The surface this binder covers is a mostly helical patch of a hemerythrin-like domain-containing protein from Actinomycetes, where aromatic and aliphatic side chains lie among charged ones. The binder, a 64-residue minibinder, lays its first and third helices against it. The structures here are computed, and every effect on binding comes from calculation rather than experiment.

The target's sequence: MCEYCGCQSLAAIDGLTREHDAVVDLIGRVRDAHRDGRVTAMAELAREIGAVLAPHTEVEEGGLFPAMALEFPEQIAALEDEHRRIEAVLYEANGPFLNDPTWPRRLIDALGLLREHILKEQDGVFPAALAFLDPEHWEVVEEVRARVGSALPRSLP

The starting binder's sequence: SVEEWIFALRKALNRKVARNFTPEEREEAQRLYDREFEKVYREGRSSRELAFAIAEILERVKNR

This is the structural model for those sequences.
């Protein structure tokens, strides 16, 4: 009977993990574009990263993080701060970044922060959630996911 | 860091069992999941494997 509860938690984490994998791939492509001096390509890729992260962050901040914040308050607050900082840099892809010669390096630095953020979630946050959270917490996570969707196609087993 | 999250998880689990388990259940659960934490450090067991083992232990102890 508790296998159903485990299925919800695994599905939720699998969805978040697939989004992380997509973002990591896009980060690599930004780095390639930077090496080649292709600033317009960097901006396009940054917007793709933002499109994947928007619903991803909503699932985390609307479902996963509130469920964990009572017992992990400092750790969750730090992750939310990182979300705000990463979002701010990604938003610059929509502005006049072409007029700022420092923008390409600043994007690369922010994506380094994002990559470390993803590692912390994959190897720390998600295992902690799987071990600690109850089925009703995972129901809330799924409700948020259903409302916001994902930029990725549905997972096929 | 990942290590900080693992440390925080152990503390949260201790509080969870103190709130929700009888003294007997708490002692049994703590003994079992502490053994699993030790495997992470001694055997290089993944954080994911640790999480599933802990969840199963807590469920079994509570449902005994």
């Amino acid at each position: 009977m508790c296998e159903y509860c485990g299925c919800q938690s695994l599905a939720a984490i699998d969805g978040l993990t697939r989004e992380h994998d997509a973002v990591v791939d896009l980060i690599g492509r930004v780095r390639d574009a930077h090496r080649d001096g292709r600033v317009t390509a960097m901006a396009e890729l940054a917007r793709e990263i933002g499109a994947v992260l928007a619903p991803h962050t909503e699932v985390e901040e609307g479902g996963l993080f509130p469920a964990m914040a009572l017992e992990f308050p400092e750790q969750i607050a730090a992750l939310e701060d990182e979300h705000r900082r990463i979002e701010a840099v990604l938003y610059e892809a929509n502005g006049p970044f072409l007029n700022d010669p420092t923008w390409p390096r600043r994007l690369i630095d922010a994506l380094g922060l994002l990559r470390e953020h993803i590692l912390k979630e994959q190897d720390g946050v998600f295992p902690a959630a799987l071990a600690f959270l109850d089925p009703e917490h995972w129901e809330v996570v799924e409700e948020v996911r259903a409302r916001v969707g994902s930029a990725l196609p549905r997972s096929l087993p | 860091s990942v290590e900080e999250w693992i440390f925080a998880l152990r503390k949260a689990l201790n509080r969870k069992v103190a709130r929700n388990f009888t003294p007997e259940e708490r002692e049994e659960a703590q003994r079992l999941y502490d053994r699993e934490f030790e495997k992470v450090y001694r055997e290089g067991r993944s954080s994911r494997e640790l999480a599933f083992a802990i969840a199963e232990i807590l469920e079994r102890v509570k449902n005994r």

Each candidate mutates the binder and is compared with the baseline, the best design up to that point.

What does Ala55Thr do in the binder's third helix, where the alanine only grazes the target's Leu130 and Ala131? The candidate ranks better and becomes the baseline. Threonine touches the same residues just as lightly, so the contacts leave the gain unexplained.

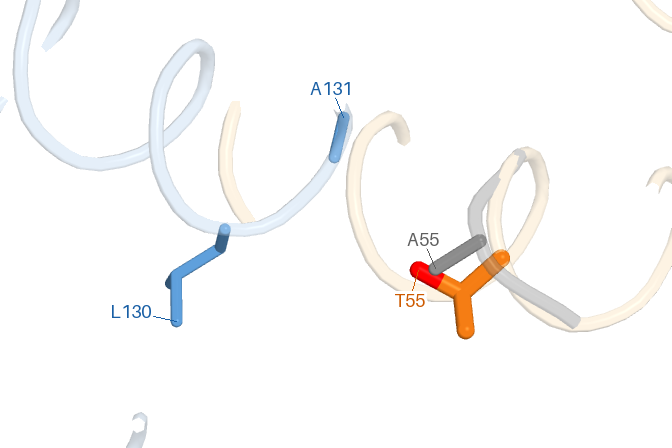
Ala55Thr beside the target's Leu130 and Ala131, with the old side chain gray, the new one orange and target residues blue. These views use one predicted model apiece and draw its polar contacts as dashes; a bond that most other predictions lack is treated as absent in the text.

In the same helix, Arg48 brushes the target's Asp14 and Pro127. How does Arg48Phe fare? It comes out far behind in the prediction and is dropped. Yet the ring packs against the target's Ile13, Phe126, Pro127 and Leu130. Losing a positive charge near Asp14 may matter, but added nonpolar contact evidently guarantees nothing.

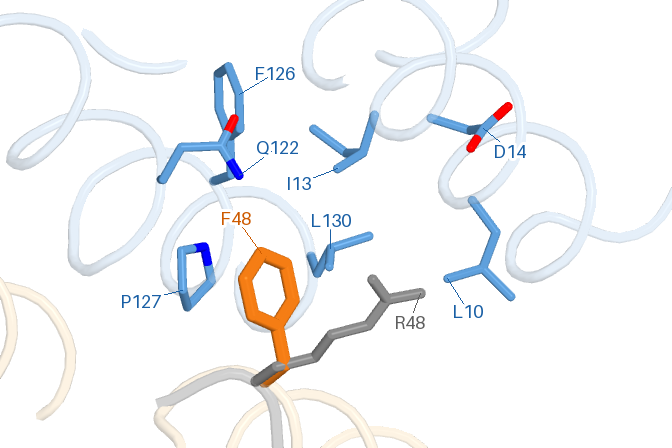
Arg48Phe with target residues including Ile13, Asp14, Phe126, Pro127 and Leu130.

What happens with Glu59Lys, which reverses the charge of a third-helix residue that only skims the target's Tyr4? The mutation is predicted to diminish binding, so glutamate stays. Lysine finds no lasting partner, and the binder's Trp5, over in the first helix, loses touch with the target's Leu79. The cost may therefore be indirect.

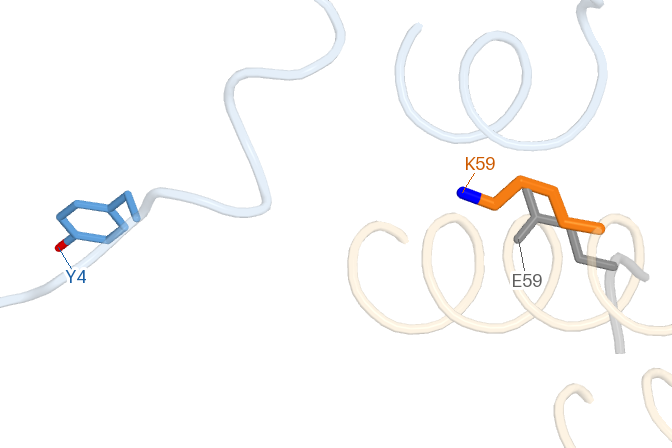
Glu59Lys near the target's Tyr4.

Ser47, in the third helix, hydrogen-bonds to the backbone of the target's Asp123 and rests against its Pro127. What about Ser47Thr? This candidate is more likely to bind, by the model, and is carried forward. Threonine keeps both interactions, and its added methyl group may fit more snugly beside the proline. The gain comes even though the binder's Glu59 now lies near a like charge, the target's Glu3.

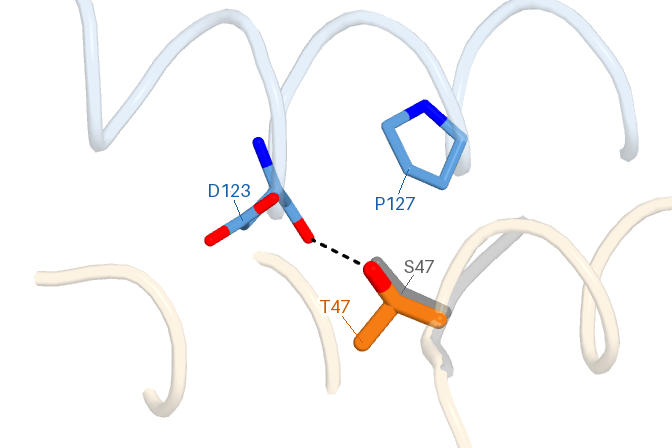
Ser47Thr with the target's Asp123 and Pro127.

How do Lys16Ile, Ala51Gln and Glu59Lys act together? Lys16, in the first helix, forms a salt bridge with the target's Asp134, lies against Phe132 and hydrogen-bonds to that residue's backbone. Ala51, in the third, sits on the target's Pro127 and Ala131, while Glu59 neighbors its Glu3. The candidate ranks far worse, with no reliable binding pose, and is discarded. Isoleucine cannot make lysine's polar bonds and glutamine may crowd a close fit, but the blame cannot be divided.

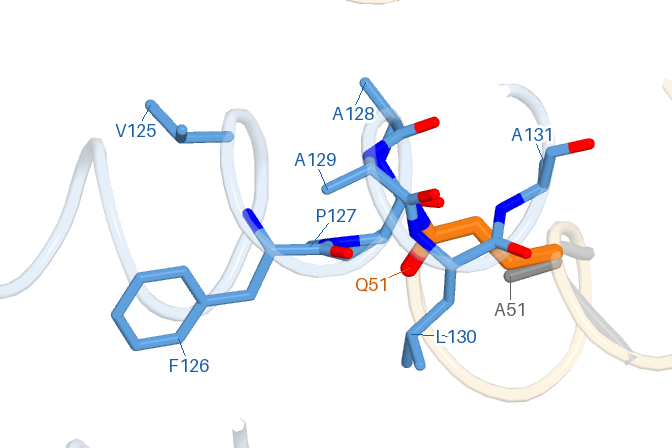
Ala51Gln, laid onto the earlier design's pose, with target residues including Pro127, Leu130 and Ala131.

Suppose Glu59Lys comes instead with Leu9Met and Phe52Leu? Glu59 is still near the target's Glu3, Leu9 in the first helix contacts its Ala128 and Ala131, and Phe52 in the third leans on its Leu10. We expect a much weaker binder, and the baseline stands. Methionine trades the target's Ala131 for Phe132, leucine only grazes its Leu10 and Leu130, and lysine holds nothing steadily. The binder's Trp5 also loses the target's Met68, Ile76 and Leu79, suggesting looser packing overall.

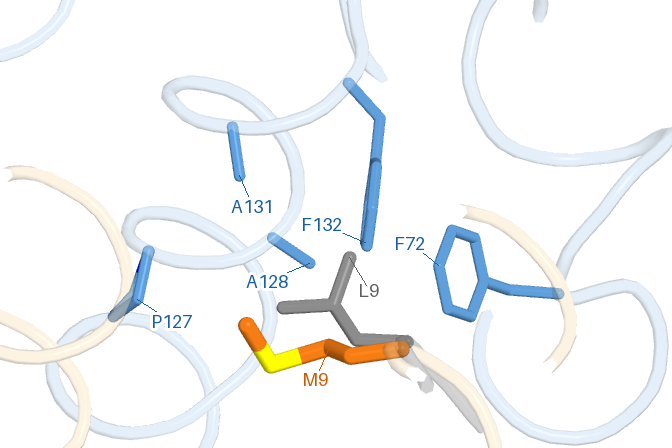
Leu9Met among the target's Phe72, Pro127, Ala128, Ala131 and Phe132.

Where do Val2Trp, Arg19Lys and Arg48Lys lead? In the first helix, Val2 rests on the target's Asp123 and Arg19 pairs with its Glu71, while Arg48 lightly touches its Leu10, Ile13 and Pro127. The candidate falls far behind in the prediction and is set aside. It cannot be placed on the target with confidence. Both lysines preserve charge, so the tryptophan's bulk or the loss of arginine's broad hydrogen-bonding tip could be responsible.

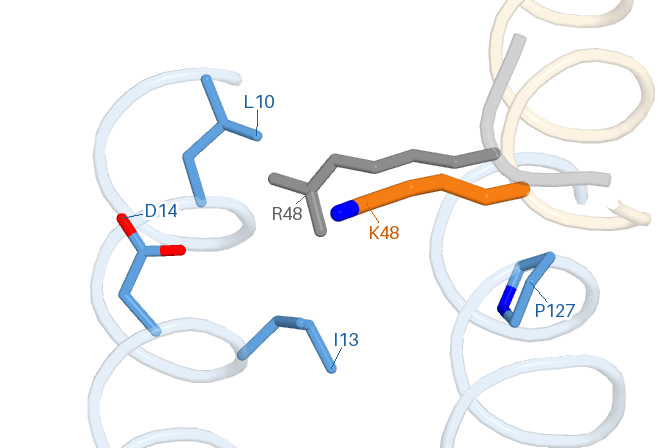
Arg48Lys, laid onto the earlier design's pose, near the target's Leu10, Ile13, Asp14 and Pro127.

What of Ile6Met, Arg48Trp and Thr55Val? The old residues all make glancing contact: first-helix Ile6 with the target's Asp123, Arg48 with its Leu10, Ile13 and Pro127, and Thr55 with its Leu130 and Ala131. Together the mutations are predicted to boost binding, and all enter the baseline. Tryptophan covers the same target residues that phenylalanine did, but also hydrogen-bonds to the backbone of the target's Gln122, which phenylalanine's ring cannot do. The binder's Val55, Ala51 and Phe52 now close around the target's Leu130, while Met6 brushes its Asp123, Gly124 and Ala128. Elsewhere, the binder's Glu59 leaves the target's Glu3, and Trp5 lets go of the target's Lys120. The hydrogen bond and fuller packing plausibly help, though no single mutation can claim the credit.

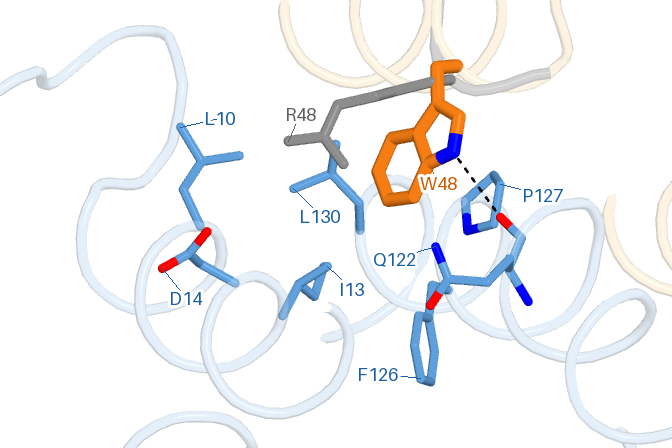
Arg48Trp with target residues including Ile13, Gln122, Phe126, Pro127 and Leu130.

What follows from Tyr41Phe in the second helix and Glu43Gly in the adjoining loop, where neither residue steadily touches the target? The pair comes out ahead in the prediction and is kept. The new residues also stay off the target, although the binder's Trp5 regains the target's Lys120. Glycine might ease the turn between helices, but the contacts give no direct explanation.

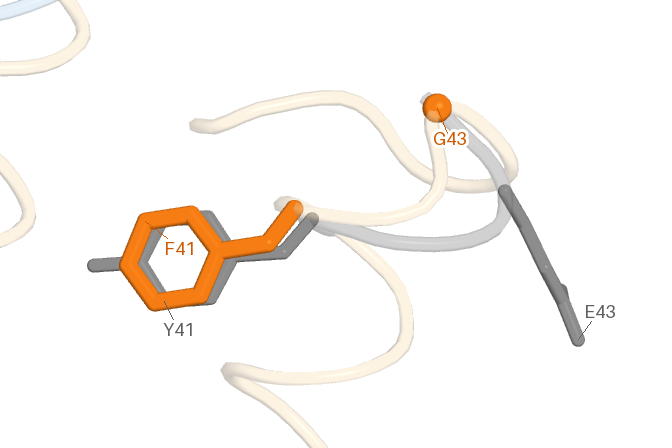
Tyr41Phe and Glu43Gly, with no target residue close enough to be drawn.

How does the first helix respond to Leu9Glu, Ala12Pro and Lys16Gly? Leu9 lies against the target's Phe72, Ala128 and Ala131, Ala12 against its Glu71, Phe72 and Phe132, and Lys16 holds its Phe132 and Asp134. This candidate is far less likely to bind, by the model, and is dropped. The pose shifts, glutamate has no stable contact, proline only skims the target's Phe132, and glycine barely reaches its Asp134. The binder's Trp5 loses the target's Met68, Phe72 and Ile76. Proline and glycine tend to destabilize helices, and a charge suits a nonpolar patch poorly, so each could contribute.

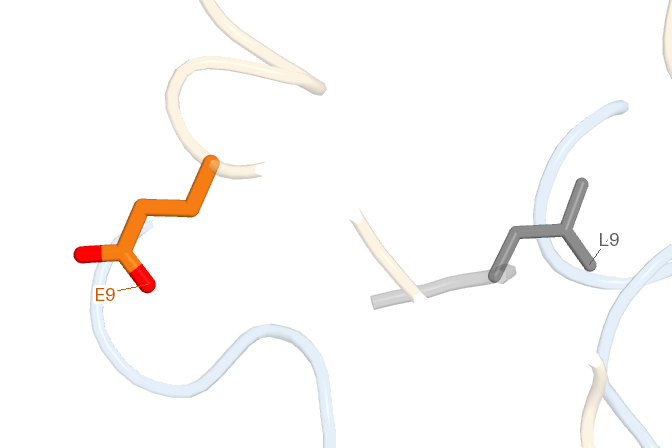
Leu9Glu, with the old binder laid onto the new pose and no target residue close enough to be drawn.

Arg15, also in the first helix, makes a salt bridge with the target's Glu71. What does Arg15Ile bring? It ranks far worse, and arginine remains. Isoleucine packs against the target's Glu71 and Phe132, while the binder's Leu9 loses the target's Phe72. New polar contacts form nearby, including a salt bridge from the binder's Arg19 to the target's Asp134, but they apparently cannot replace the original charge pair.

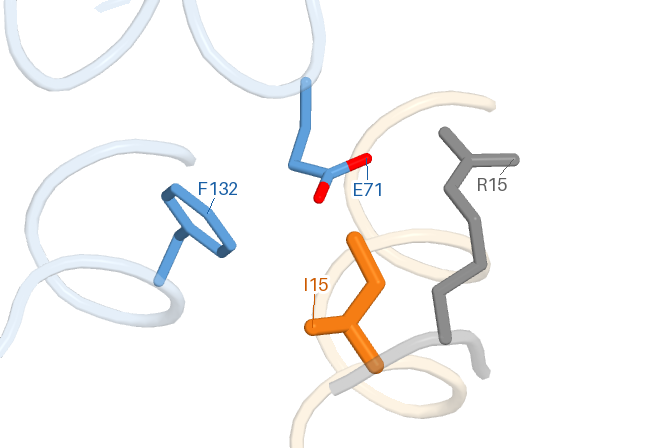
Arg15Ile beside the target's Glu71 and Phe132.

And Leu9Phe alone, where leucine nestles among the target's Phe72, Ala128 and Ala131? The mutation is predicted to diminish binding sharply and is not kept. The ring meets the same partners, while the binder's Val55 gains the target's Ala131 and Ala51 loses the target's Leu130. These small changes hardly explain so large a drop, though leucine's particular shape may matter.

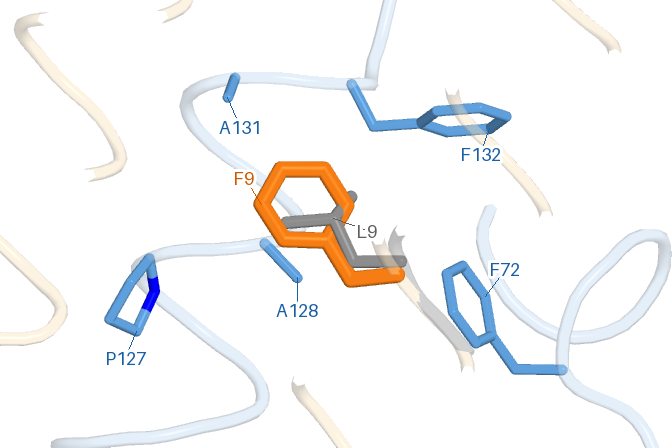
Leu9Phe among the target's Phe72, Pro127, Ala128, Ala131 and Phe132.

Ala51 now sits against the target's Pro127 and Leu130. What is the effect of Ala51Asp? We expect a far weaker binder, so alanine stays. No dependable pose emerges. Aspartate would probably press a larger, charged group into a tight nonpolar space with nothing to replace its surrounding water.

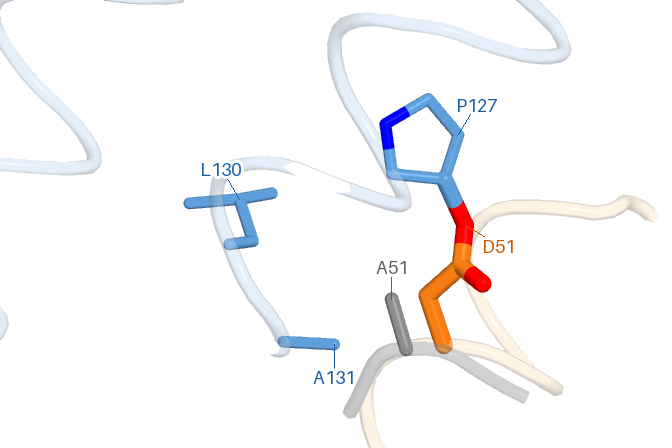
Ala51Asp with the target's Pro127, Leu130 and Ala131.

What if we combine Met6Phe, Ala51Val and Phe52Trp? Met6 contacts the target's Gly124, Ala51 its Pro127 and Leu130, and Phe52 its Leu10 and Leu130. The combination lands far behind in the prediction and is discarded, its placement on the target uncertain. Every mutation adds nonpolar bulk, so overcrowding is plausible, though we cannot say where.

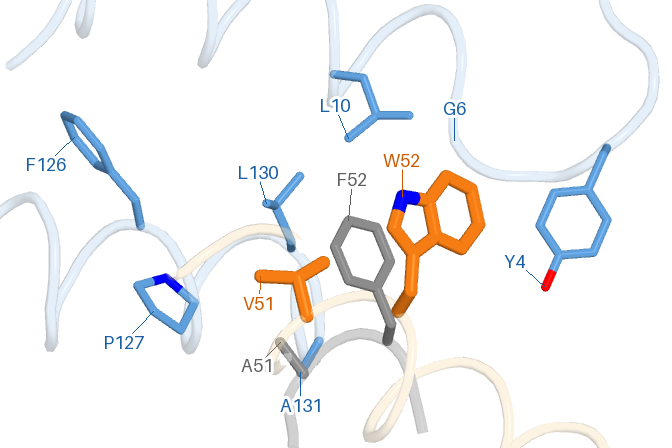
Ala51Val and Phe52Trp with target residues including Leu10, Pro127, Leu130 and Ala131.

How do Trp5Val and Arg19Ser fare? Trp5 nestles among the target's Met68, Phe72, Gln75, Ile76, Leu79, Lys120, Gly124 and Val125, and Arg19 pairs with its Glu71. The model finds this candidate much less likely to bind, and the baseline holds. Again no trustworthy pose appears. Valine would leave much of the tryptophan's pocket empty and serine cannot form a salt bridge, so either loss could matter.

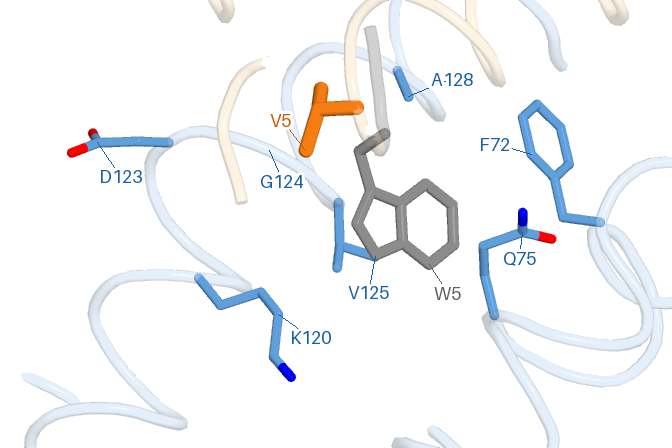
Trp5Val, laid onto the earlier design's pose, with target residues including Phe72, Gln75, Lys120, Gly124 and Val125.

Ala8, in the first helix, lies against the target's Phe72. What comes of Ala8Val? It ranks far worse and is left behind. Valine still touches that ring, and the binder's Leu9 and Ile54 gain the target's Phe132, but the binder's Trp5 loses the target's Met68, Ile76 and Lys120. The branched side chain may lever the tryptophan partly out of its pocket.

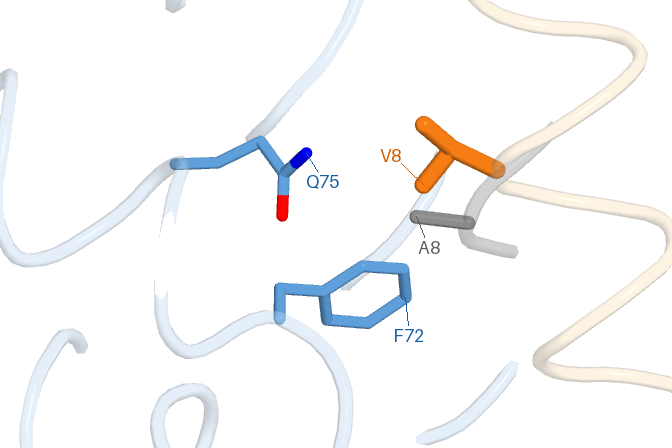
Ala8Val beside the target's Phe72 and Gln75.

What do Lys16Arg and Ala51Gly do, given that Lys16 holds the target's Phe132 and Asp134 and Ala51 rests on its Pro127 and Leu130? They are predicted to diminish binding greatly, and neither is adopted. Arginine keeps the contacts with the target's Phe132 but switches its salt bridge from Asp134 to Glu71. Glycine only grazes the target's Pro127 and Ala131. The changed charge partner, the missing methyl group or both may be responsible.

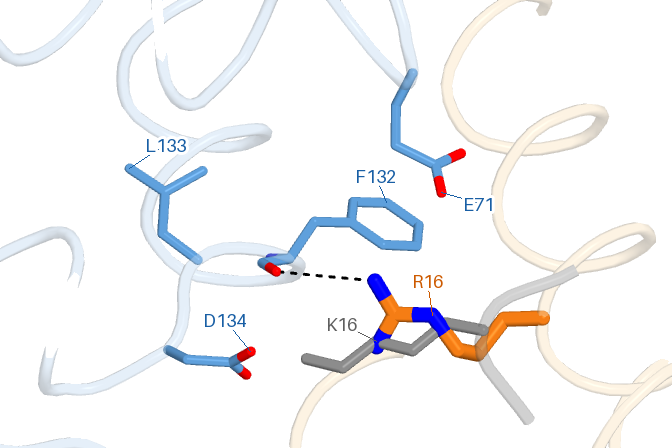
Lys16Arg with the target's Glu71, Phe132, Leu133 and Asp134.

The best design overall carries Ile6Met, Tyr41Phe, Glu43Gly, Ser47Thr, Arg48Trp and Ala55Val, the last reached by way of threonine. It ranks far better than the start, and its predicted interface is confident.

Its sequence: SVEEWMFALRKALNRKVARNFTPEEREEAQRLYDREFEKVFRGGRSTWELAFAIVEILERVKNR

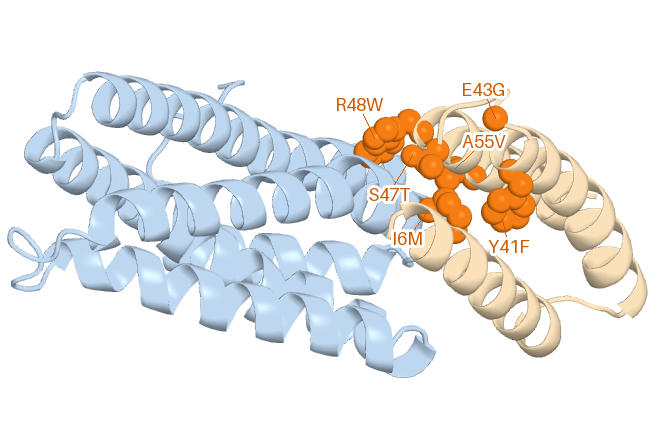
The final complex, with the target pale blue, the binder pale orange and side chains that differ from the start as orange spheres.

So what does this target want from a binder? In the first helix, the predictions favor a large aromatic, Trp5, in the pocket around the target's Met68, Phe72 and Ile76, with small Ala8 and Ala12 and aliphatic Leu9 against the target's Phe72. They also favor positive charges: the binder's Arg15 and Arg19 facing the target's Glu71, and Lys16 reaching its Asp134.

In the third helix, they favor Thr47 and Trp48, which combine packing on the target's Pro127 with hydrogen bonds to its backbone, and a nonpolar cluster of Ala51, Phe52 and Val55 around the target's Leu130. Several of these preferences rest on mutations tested only in groups.

The predictions argue against extra bulk at binder positions 8 and 9, a charge at 51, phenylalanine at 48, lysine at 59 and loss of the salt bridge at 15. Candidates that break the first helix or loosen Trp5's hold on the nonpolar residues of its pocket also fare poorly in the model.